Side-chain substitutions in a nanobody against a Rhizobium curlin repeat protein

The target is a curlin associated repeat-containing protein from Rhizobium, possibly just one domain of it: MSTRTLLFSAAFALVSTAAFAGGNVSVTSQSGNGNVSAIGQVGHGNFAGIGQVGKGNYGQSIQTGRDNISATAQFGKNNQSYTTQAGRDNLSATVQFSHGNYSETTQSGKNNTSVTVQH

The starting binder is a nanobody: EVQLVESGGGLVQAGGSLGLSCSASGLTAPIIASGWYRQAPGKQREFVARISSSGRISYADTVKGRFTISRDNAKNTVYLQMNSLKPEDTAVYYCSSLLYNFLEYWGQGTLVTVSS

Predicted structure:
């Protein structure tokens, strides 16, 4: 747990503090084997981050609109996460630990907030 | 250990103003976004305001024009200036920050009471 958290934090420590000004920003970090991430962004000002540490994790974020924020962290094996945001100013943060977790988050509208933690 | 601590809550008369602050310590990664949420007795926690690392600001419709979110990056502090307060603004106010480790952190809350 703590060792994987430290590596994950270190891997992201150099990400720019610069704004996602007008464009879309995607950040992916994969450590280990067989991890798959997919990000789709339509619109502007959206941020999607997917960090994976371990084996066989699948993370997907689909954003349509503007100024949506999605962040997904997967630690372990065969965790699956699907995030869909349609609208504006929505925030989703998902963290999965251990093995075989499944998460599906769908937000439509504005100013929605979802925070998911699975062990 | 990441800790967020709210301060500035208290009792204020309707029409008055109050400033909240949220101080972050123990940050393990840069901040993606910070925000304020509130929970009135018997109600669900609701979004109030958010400021992203890019400077993008958003407000709930119920507070737009009356509340202002801002931040001081050198102090790792986020502020919520609340003006023209109404009794329906009475709630526990929580700050939250999403970091580049993709984890969301919450403060323990500060009570704001607006008397008529």
């Amino acid at each position: 747990m703590s060792t994987r958290t430290l590596l994950f934090s270190a891997a992201f420590a150099l990400v720019s503090t610069a704004a996602f000004a007008g464009g879309n920003v995607s950040v992916t970090s994969q450590s280990g084997n067989g991890n798959v991430s997919a990000i789709g962004q339509v619109g502007h000002g959206n941020f999607a981050g997917i960090g994976q540490v371990g084996k066989g994790n699948y993370g997907q974020s689909i954003q349509t609109g503007r100024d949506n924020i999605s962040a997904t962290a997967q630690f372990g094996k065969n965790n699956q996460s699907y995030t869909t945001q349609a609208g504006r100013d929505n925030l989703s943060a998902t963290v999965q630990f251990s093995h075989g977790n499944y998460s599906e988050t769908t937000q439509s509208g504005k100013n929605n907030t979802s925070v998911t933690v699975q062990h | 250990e990441v800790q967020l601590v709210e301060s500035g809550g208290g009792l204020v008369q309707a029409g008055g103003s109050l400033g909240l602050s949220c101080s972050a310590s123990g940050l393990t990664a840069p901040i993606i976004a910070s925000g304020w949420y509130r929970q009135a007795p018997g109600k669900q926690r609701e979004f109030v305001a958010r400021i992203s690392s890019s400077g993008r600001i958003s407000y709930a419709d119920t507070v737009k024009g009356r509340f202002t979110i801002s931040r001081d990056n050198a102090k790792n502090t986020v502020y919520l200036q609340m003006n023209s307060l109404k009794p329906e603004d009475t709630a526990v106010y929580y700050c939250s920050s999403l970091l580049y480790n993709f984890l969301e952190y919450w403060g323990q809350g500060t009570l704001v009471t607006v008397s008529s």

The site centres on a largely hydrophobic face of the target's strands, including Val27, Phe47, Ile69, Ala71, Leu91, Ala93 and Val115. Beside it lie a helix carrying Phe12 and loops carrying Phe20 and the charged Asp67, Arg88, Asp89 and Lys110. The nanobody approaches with its CDR loops and part of its framework.

The structures here are models, so every effect on binding is a prediction too. Residues are numbered sequentially along each chain, without an antibody numbering scheme. We compare each variant with the working design, meaning the best one so far.

1. We begin in CDR3 by changing leucine 98 to methionine, and predicted affinity falls. Leu98 rests against the target's Ala71. The longer methionine keeps that contact and also reaches Ile69, Leu91 and Ala93, so the contacts alone do not explain the result. Perhaps a flexible chain costs more to hold in place than a compact, branched one. We keep leucine.

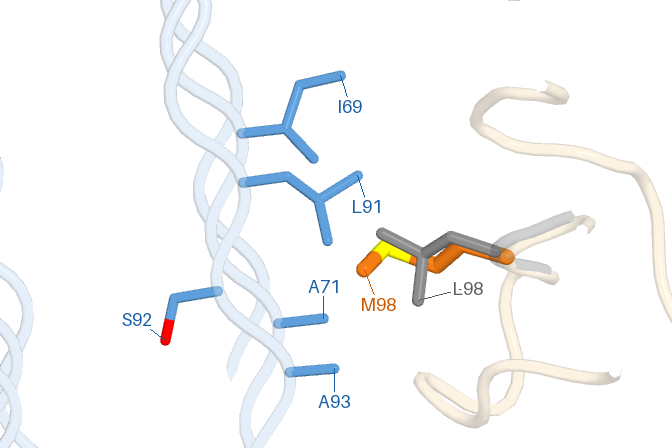
Leucine 98 to methionine near Ile69, Ala71, Leu91 and Ala93, with the old side chain gray, the new one orange and target residues blue. These views use one predicted model apiece and draw its polar contacts as dashes; the text follows the consensus of the predictions, so the two can differ.

2. In CDR2 we change serine 53 to leucine and arginine 56 to glycine. This variant is predicted to bind worse. Position 53 merely trades a glancing contact with the target's Phe20 for one with Val15. Glycine, meanwhile, gives up the salt bridges from Arg56 to the target's Asp67 and Asp89. Some like-charge proximity to the target's arginines disappears too, but the lost bridges plausibly matter more. Neither substitution is kept.

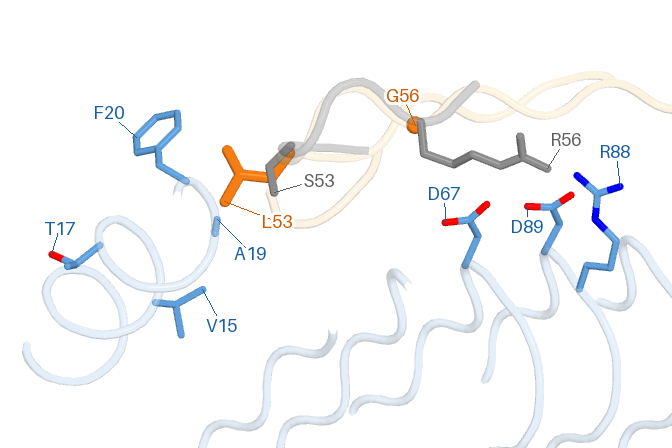
Arginine 56 to glycine and serine 53 to leucine, with the target's Val15, Phe20, Asp67, Arg88 and Asp89.

3. Changing isoleucine 32 to tyrosine in CDR1 is predicted to be very harmful. Ile32 lies against the target's Phe47, an aliphatic group on an aromatic ring. With tyrosine, the complex can no longer be modelled with confidence. The larger, rigid side chain may not fit, and isoleucine stays.

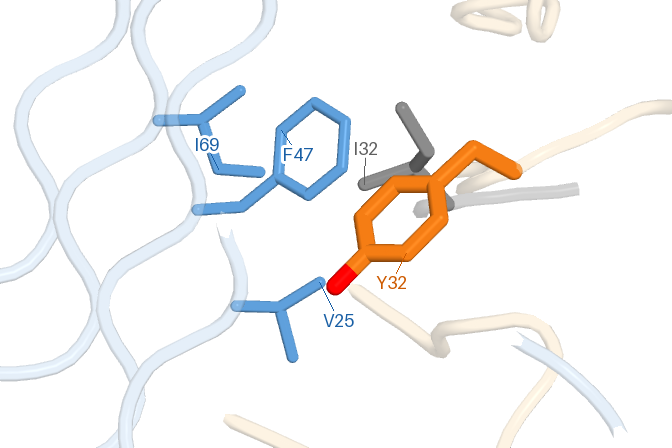
Isoleucine 32 to tyrosine, beside the target's Val25, Phe47 and Ile69.

4. Back in CDR3, we take asparagine 101 to leucine, and predicted affinity falls sharply. Asn101 only grazes the target's Ser9, Phe12 and Ala73, yet the variant has no reliable binding position. Such light contacts cannot account for this, so the asparagine may matter to the loop itself. We retain it.

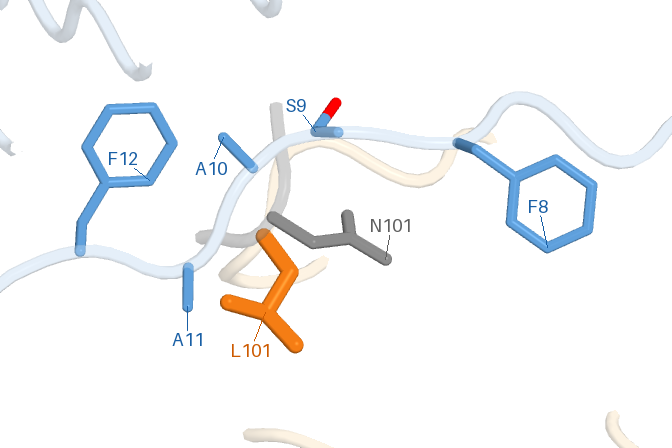
Asparagine 101 to leucine, next to the target's Phe8, Ser9 and Phe12.

5. Now we pair serine 53 to tryptophan with tyrosine 59 to threonine, both in the CDR2 region. The modelled interface improves. Where serine just brushes the target's Phe20, the broad indole ring settles against Val25 and Phe47. Position 59 keeps its hydrogen bond to the target's Asn111, which is made through the backbone. The added hydrophobic packing is the likelier cause, although the substitutions are not tested separately. Both enter the working design.

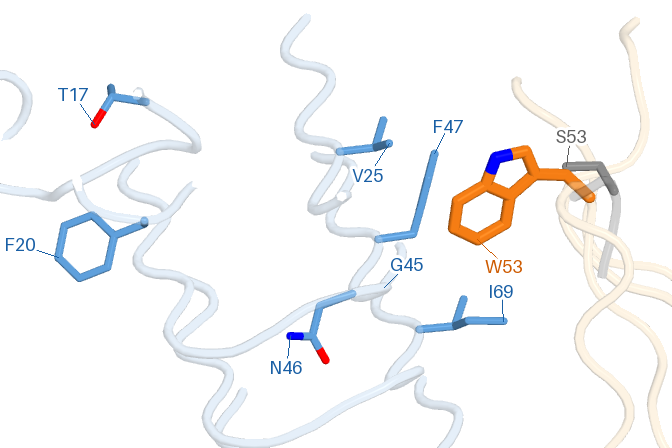
Serine 53 to tryptophan, among the target's Phe20, Val25, Phe47 and Ile69.

6. With arginine 50 to phenylalanine in CDR2 and tyrosine 100 to threonine in CDR3, the variant is predicted to bind far worse. Arg50 lies on the target's Leu91 and hydrogen-bonds to Thr113 and the backbone of Asp89, while Tyr100 leans on the target's Phe47. Phenylalanine cannot donate those bonds, and threonine has no ring to offer. Either loss could explain why no dependable complex emerges, and we discard both substitutions.

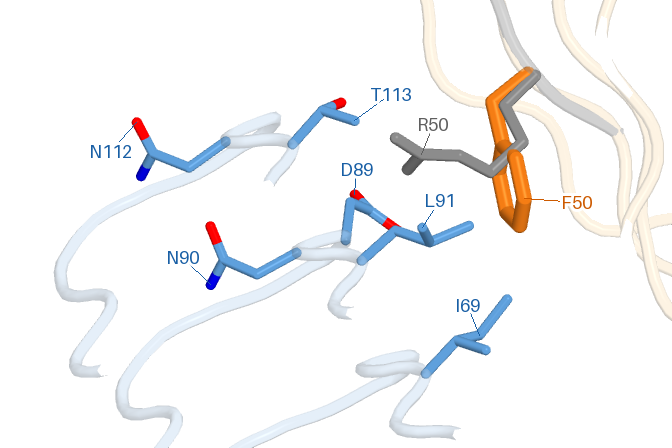
Arginine 50 to phenylalanine, with the variant laid onto the earlier design's pose near the target's Asp89, Leu91 and Thr113.

7. Next comes asparagine 101 to glutamine, and the modelled interface deteriorates badly. The faint contact with the target's Ala73 gives way to packing against Thr5. Glutamine keeps the amide and adds only a methylene group, so polarity alone is apparently not enough here. The working design is unchanged.

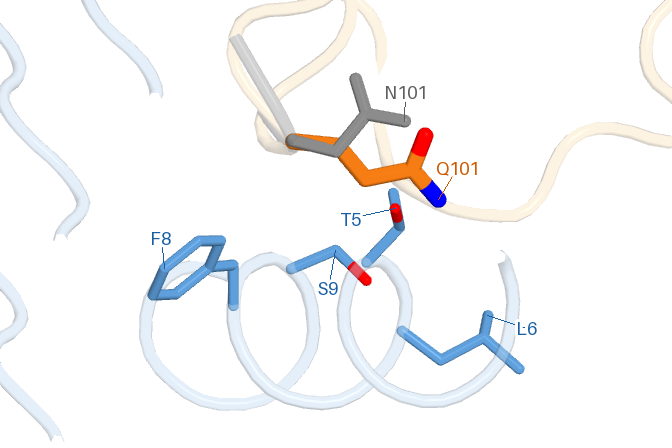
Asparagine 101 to glutamine, with the old binder laid onto the new pose near the target's Thr5, Leu6, Phe8 and Ser9.

8. We try asparagine 101 to isoleucine, which is predicted to be strongly harmful. Both side chains just skim the target's Ala73, so the contacts offer no explanation. Asparagine adopts backbone angles that many residues find difficult, and a role in shaping CDR3 would fit the leucine, glutamine and isoleucine results alike. That remains an inference, but Asn101 stays.

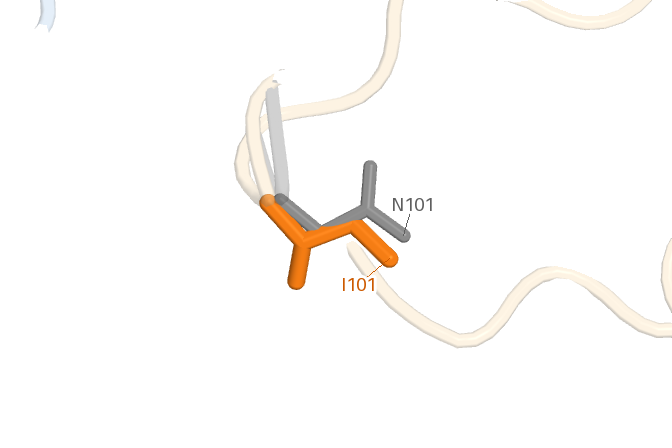
Asparagine 101 to isoleucine, with no target residue close enough to be drawn.

9. Here we combine serine 58 to lysine in CDR2 with phenylalanine 102 to methionine in CDR3. Predicted affinity falls steeply. Ser58 sits against the target's Asp89. Phe102 covers Gly49 and Gly51 on the target and meets Val27, Phe47, Ile50, Ala71 and Thr72. Glycines leave a shallow floor that suits a flat ring, which methionine may fill poorly. The variant's placement is uncertain, however, and lysine could share the blame. We keep neither.

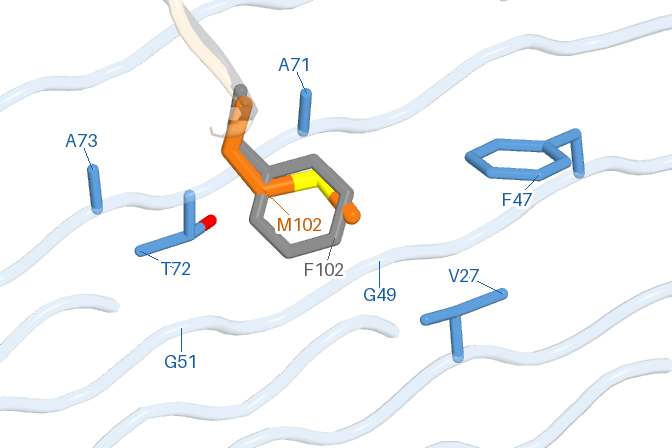
Phenylalanine 102 to methionine, over the target's Val27, Phe47, Gly49, Gly51 and Ala71.

10. At the end of CDR3 we change glutamate 104 to phenylalanine, and predicted affinity rises. Glutamate touches the target's Val115, putting a charge beside nonpolar surface. Phenylalanine holds that contact and spreads onto Leu91 and Ala93, while the binder's Phe102 gains contact with the target's Phe12. This substitution comes alone, so it earns the credit, probably by burying more hydrophobic surface. Phe104 joins the working design.

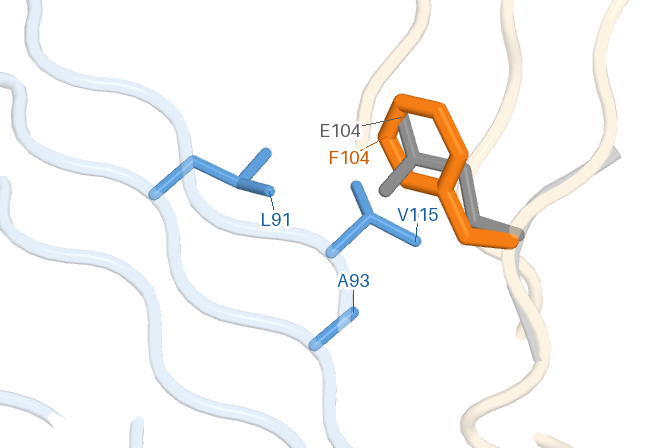
Glutamate 104 to phenylalanine, with the old binder laid onto the new pose by the target's Leu91, Ala93 and Val115.

11. This variant takes tryptophan 53 to serine, threonine 59 to tyrosine and phenylalanine 104 to leucine. It is predicted to bind worse. Ser53 lets go of the target's Val25 and Phe47 and only brushes Thr17. Leu104 still meets the target's Val115 but loses Leu91 and Ala93, while the backbone bond from position 59 to Asn111 persists. Less hydrophobic coverage seems the likely cost, though we cannot apportion it. The working design stands.

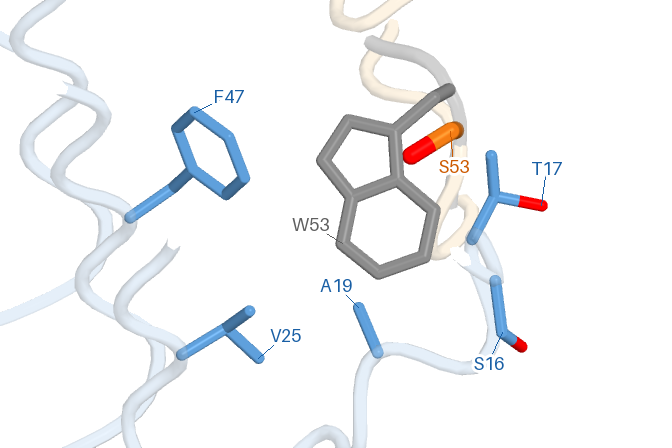
Tryptophan 53 to serine, near the target's Thr17, Val25 and Phe47.

12. Within CDR2 we change arginine 50 to lysine, tryptophan 53 to serine and serine 54 to tryptophan. The combination is predicted to be helpful. Lys50 preserves the hydrogen bond to the backbone of the target's Asp89 and the packing on Leu91, but drops the bond to Thr113. Ser53 makes no lasting contact. Position 54, which has none as serine in the working design, now presses an indole against the target's Phe20, Phe47 and Ile69. In effect the tryptophan moves along by one residue, perhaps to a better seat. No substitution is isolated, and all three are carried forward.

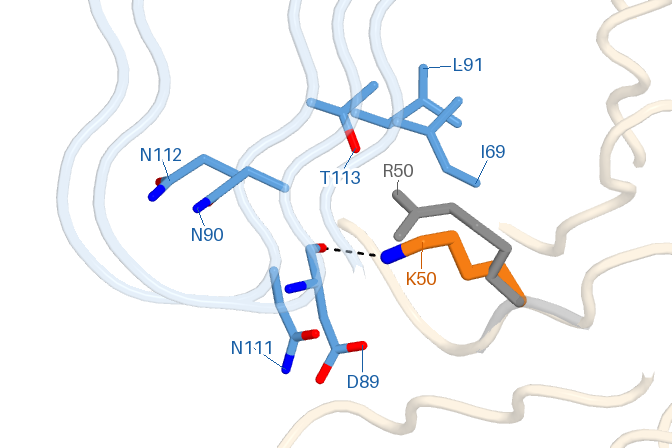
Arginine 50 to lysine, beside the target's Asp89, Leu91 and Thr113.

13. In CDR3 we make tyrosine 100 to glutamate and phenylalanine 104 to leucine, and the modelled interface deteriorates. Tyr100 by now touches the target's Phe12, Ser16 and Phe47, linking the helix to the strand face. Glutamate retains only Phe12 and brings a charge into aromatic surroundings. Leu104 keeps the target's Ala93 and Val115 but no longer reaches Leu91. Both changes thin the packing and could contribute, so we keep both rings.

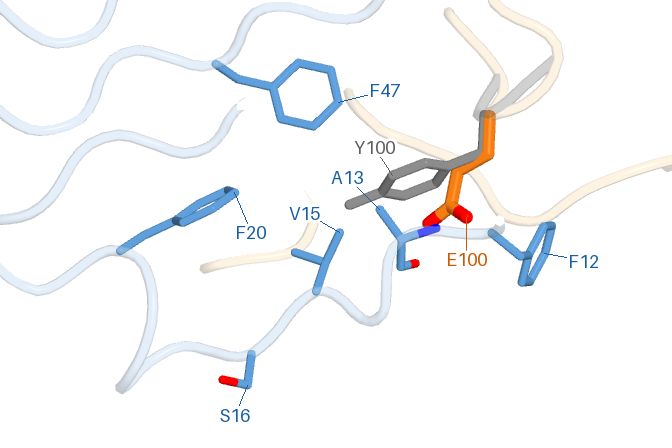
Tyrosine 100 to glutamate, near the target's Phe12, Ser16 and Phe47.

14. We next change tryptophan 54 to phenylalanine, leucine 98 to isoleucine and asparagine 101 to tyrosine. Predicted affinity falls a long way. The complex is too uncertain to tell what becomes of the packing of Trp54 on the target's Phe20, Phe47 and Ile69, or of Leu98 on Ala71. Since replacing Asn101 is very costly even alone, we learn little about the other two substitutions. None is adopted.

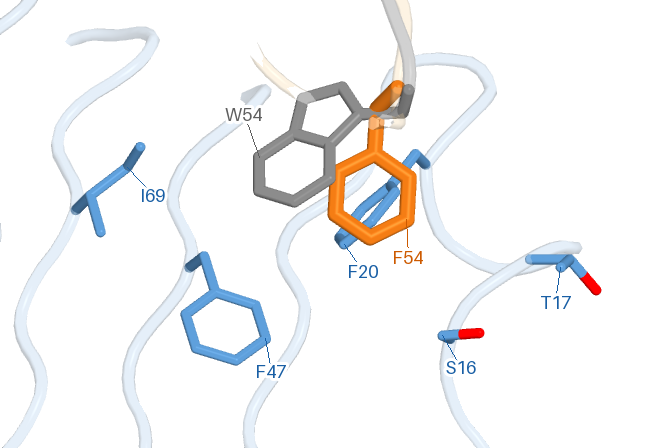
Tryptophan 54 to phenylalanine, with the variant laid onto the earlier design's pose near the target's Phe20, Phe47 and Ile69.

15. Lysine 50 to isoleucine, serine 58 to arginine and asparagine 101 to glutamate together give a variant predicted to bind much worse. No convincing arrangement of the two proteins appears. Isoleucine cannot make the side-chain hydrogen bond to the backbone of the target's Asp89, and arginine puts bulk where the small Ser58 meets that same aspartate. The loss of Asn101 might also be enough by itself. We leave all three positions as they are.

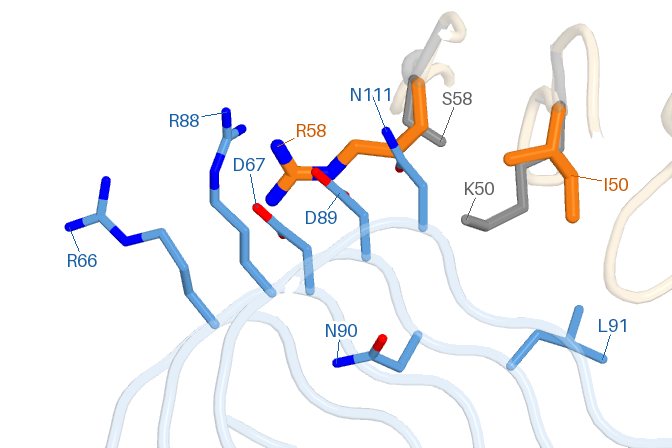
Serine 58 to arginine and lysine 50 to isoleucine, with the variant laid onto the earlier design's pose near the target's Asp67, Arg88, Asp89 and Leu91.

16. Alanine 33 to methionine in CDR1, along with phenylalanine 102 to histidine, is predicted to be severely harmful. Met33 turns a slight touch on the target's Ile69 into packing on Ile69 and Leu91, while the binder's Lys50 loses its own contact with Leu91. His102 gains a hydrogen bond to the backbone of the target's Thr72 and contact with Ala73, but loses Phe12, Val27, Phe47 and Gly51. A smaller, polar ring probably suits this hollow poorly, though methionine may also crowd its neighbours. Both are set aside.

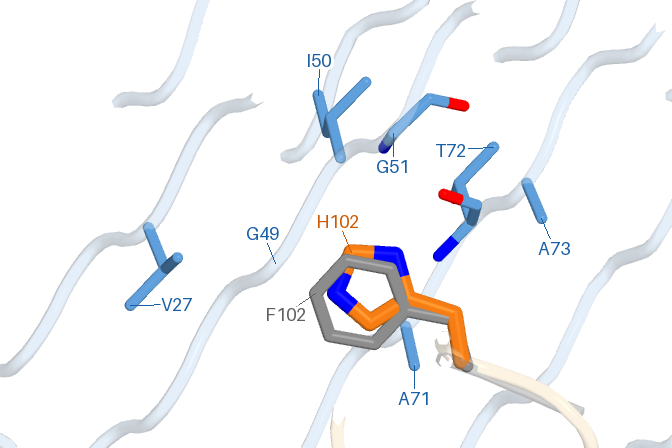
Phenylalanine 102 to histidine, among the target's Val27, Gly49, Gly51, Thr72 and Ala73.

17. Alanine 33 to valine, on its own, is predicted to be harmless, with affinity about unchanged. Valine rests on the target's Ile69 and Leu91, where alanine hardly reaches Ile69. There is apparently room for a little more bulk, but the added contact brings no clear gain. Ala33 remains in the working design.

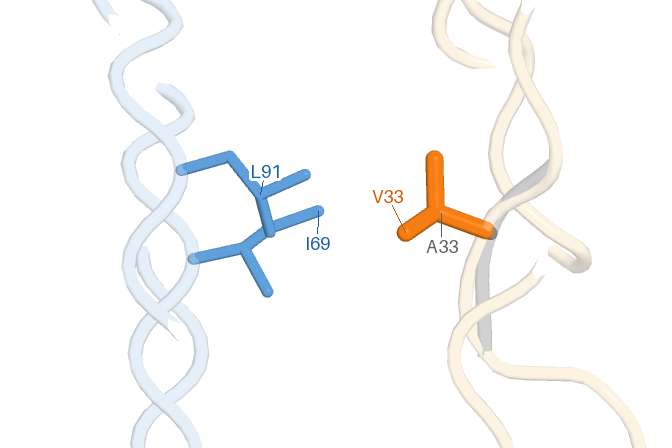
Alanine 33 to valine, next to the target's Ile69 and Leu91.

18. We change tyrosine 100 to tryptophan and phenylalanine 102 to glycine, and the modelled interface deteriorates greatly. Trp100 keeps the target's Phe12 and Phe47, loses Ser16 and adds Val15 and Val27, while the binder's Leu98 picks up the target's Leu91. Gly102, however, vacates the hollow and only skirts Ala73, Ala93 and Val95. The gains nearby seem unable to replace the missing ring, although tryptophan is not tested alone. Neither is kept.

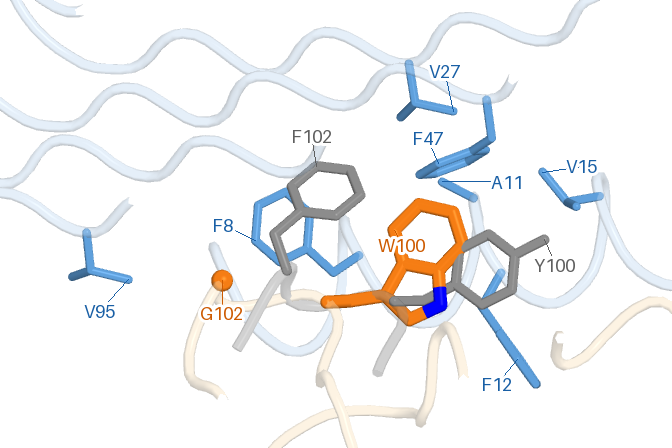
Phenylalanine 102 to glycine and tyrosine 100 to tryptophan, with the target's Phe12, Val15, Val27, Phe47 and Val95.

The best design overall is variant 12: EVQLVESGGGLVQAGGSLGLSCSASGLTAPIIASGWYRQAPGKQREFVAKISSWGRISTADTVKGRFTISRDNAKNTVYLQMNSLKPEDTAVYYCSSLLYNFLFYWGQGTLVTVSS

It differs from the start by arginine 50 to lysine, serine 54 to tryptophan, tyrosine 59 to threonine and glutamate 104 to phenylalanine. It is predicted to bind far better than the starting nanobody, and its interface is modelled with confidence.

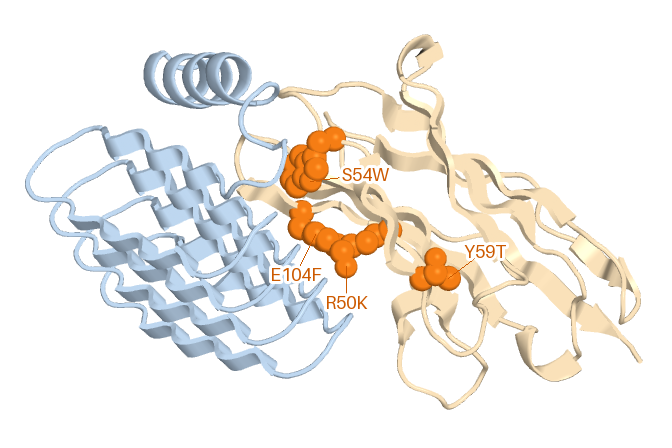
The whole final complex, with the target pale blue, the binder pale orange and the side chains that differ from the start shown as orange spheres.

So what does this target want from a binder? The predictions favor broad hydrophobic side chains across its strand face. The binder's Phe102 lies on the floor formed by the target's Gly49 and Gly51, and Phe104 covers Leu91, Ala93 and Val115. Tyr100 and a CDR2 tryptophan, at position 54 in the best design, gather around the target's Phe47. Compact aliphatic residues, Ile32 and Leu98, complete the packing.

At the polar edge, the predictions favor long, positive side chains: lysine or arginine at binder position 50 to reach the backbone of the target's Asp89, and Arg56 to pair with Asp67 and Asp89. The framework adds a hydrogen bond from Tyr37 to the target's Thr113 and a salt bridge from Asp61 to Lys110.

They argue against replacing Asn101, however little it touches, and against tyrosine at 32, methionine at 98 or glutamate at 104. Variants that remove the ring of Phe102 or make it polar, put a nonpolar residue at 50, or enlarge Ser58 are also disfavored, though those changes always come with others. Added contacts alone are no guarantee of a predicted gain, and the clearest one comes from putting an aromatic ring on exposed hydrophobic surface while the existing anchors stay in place.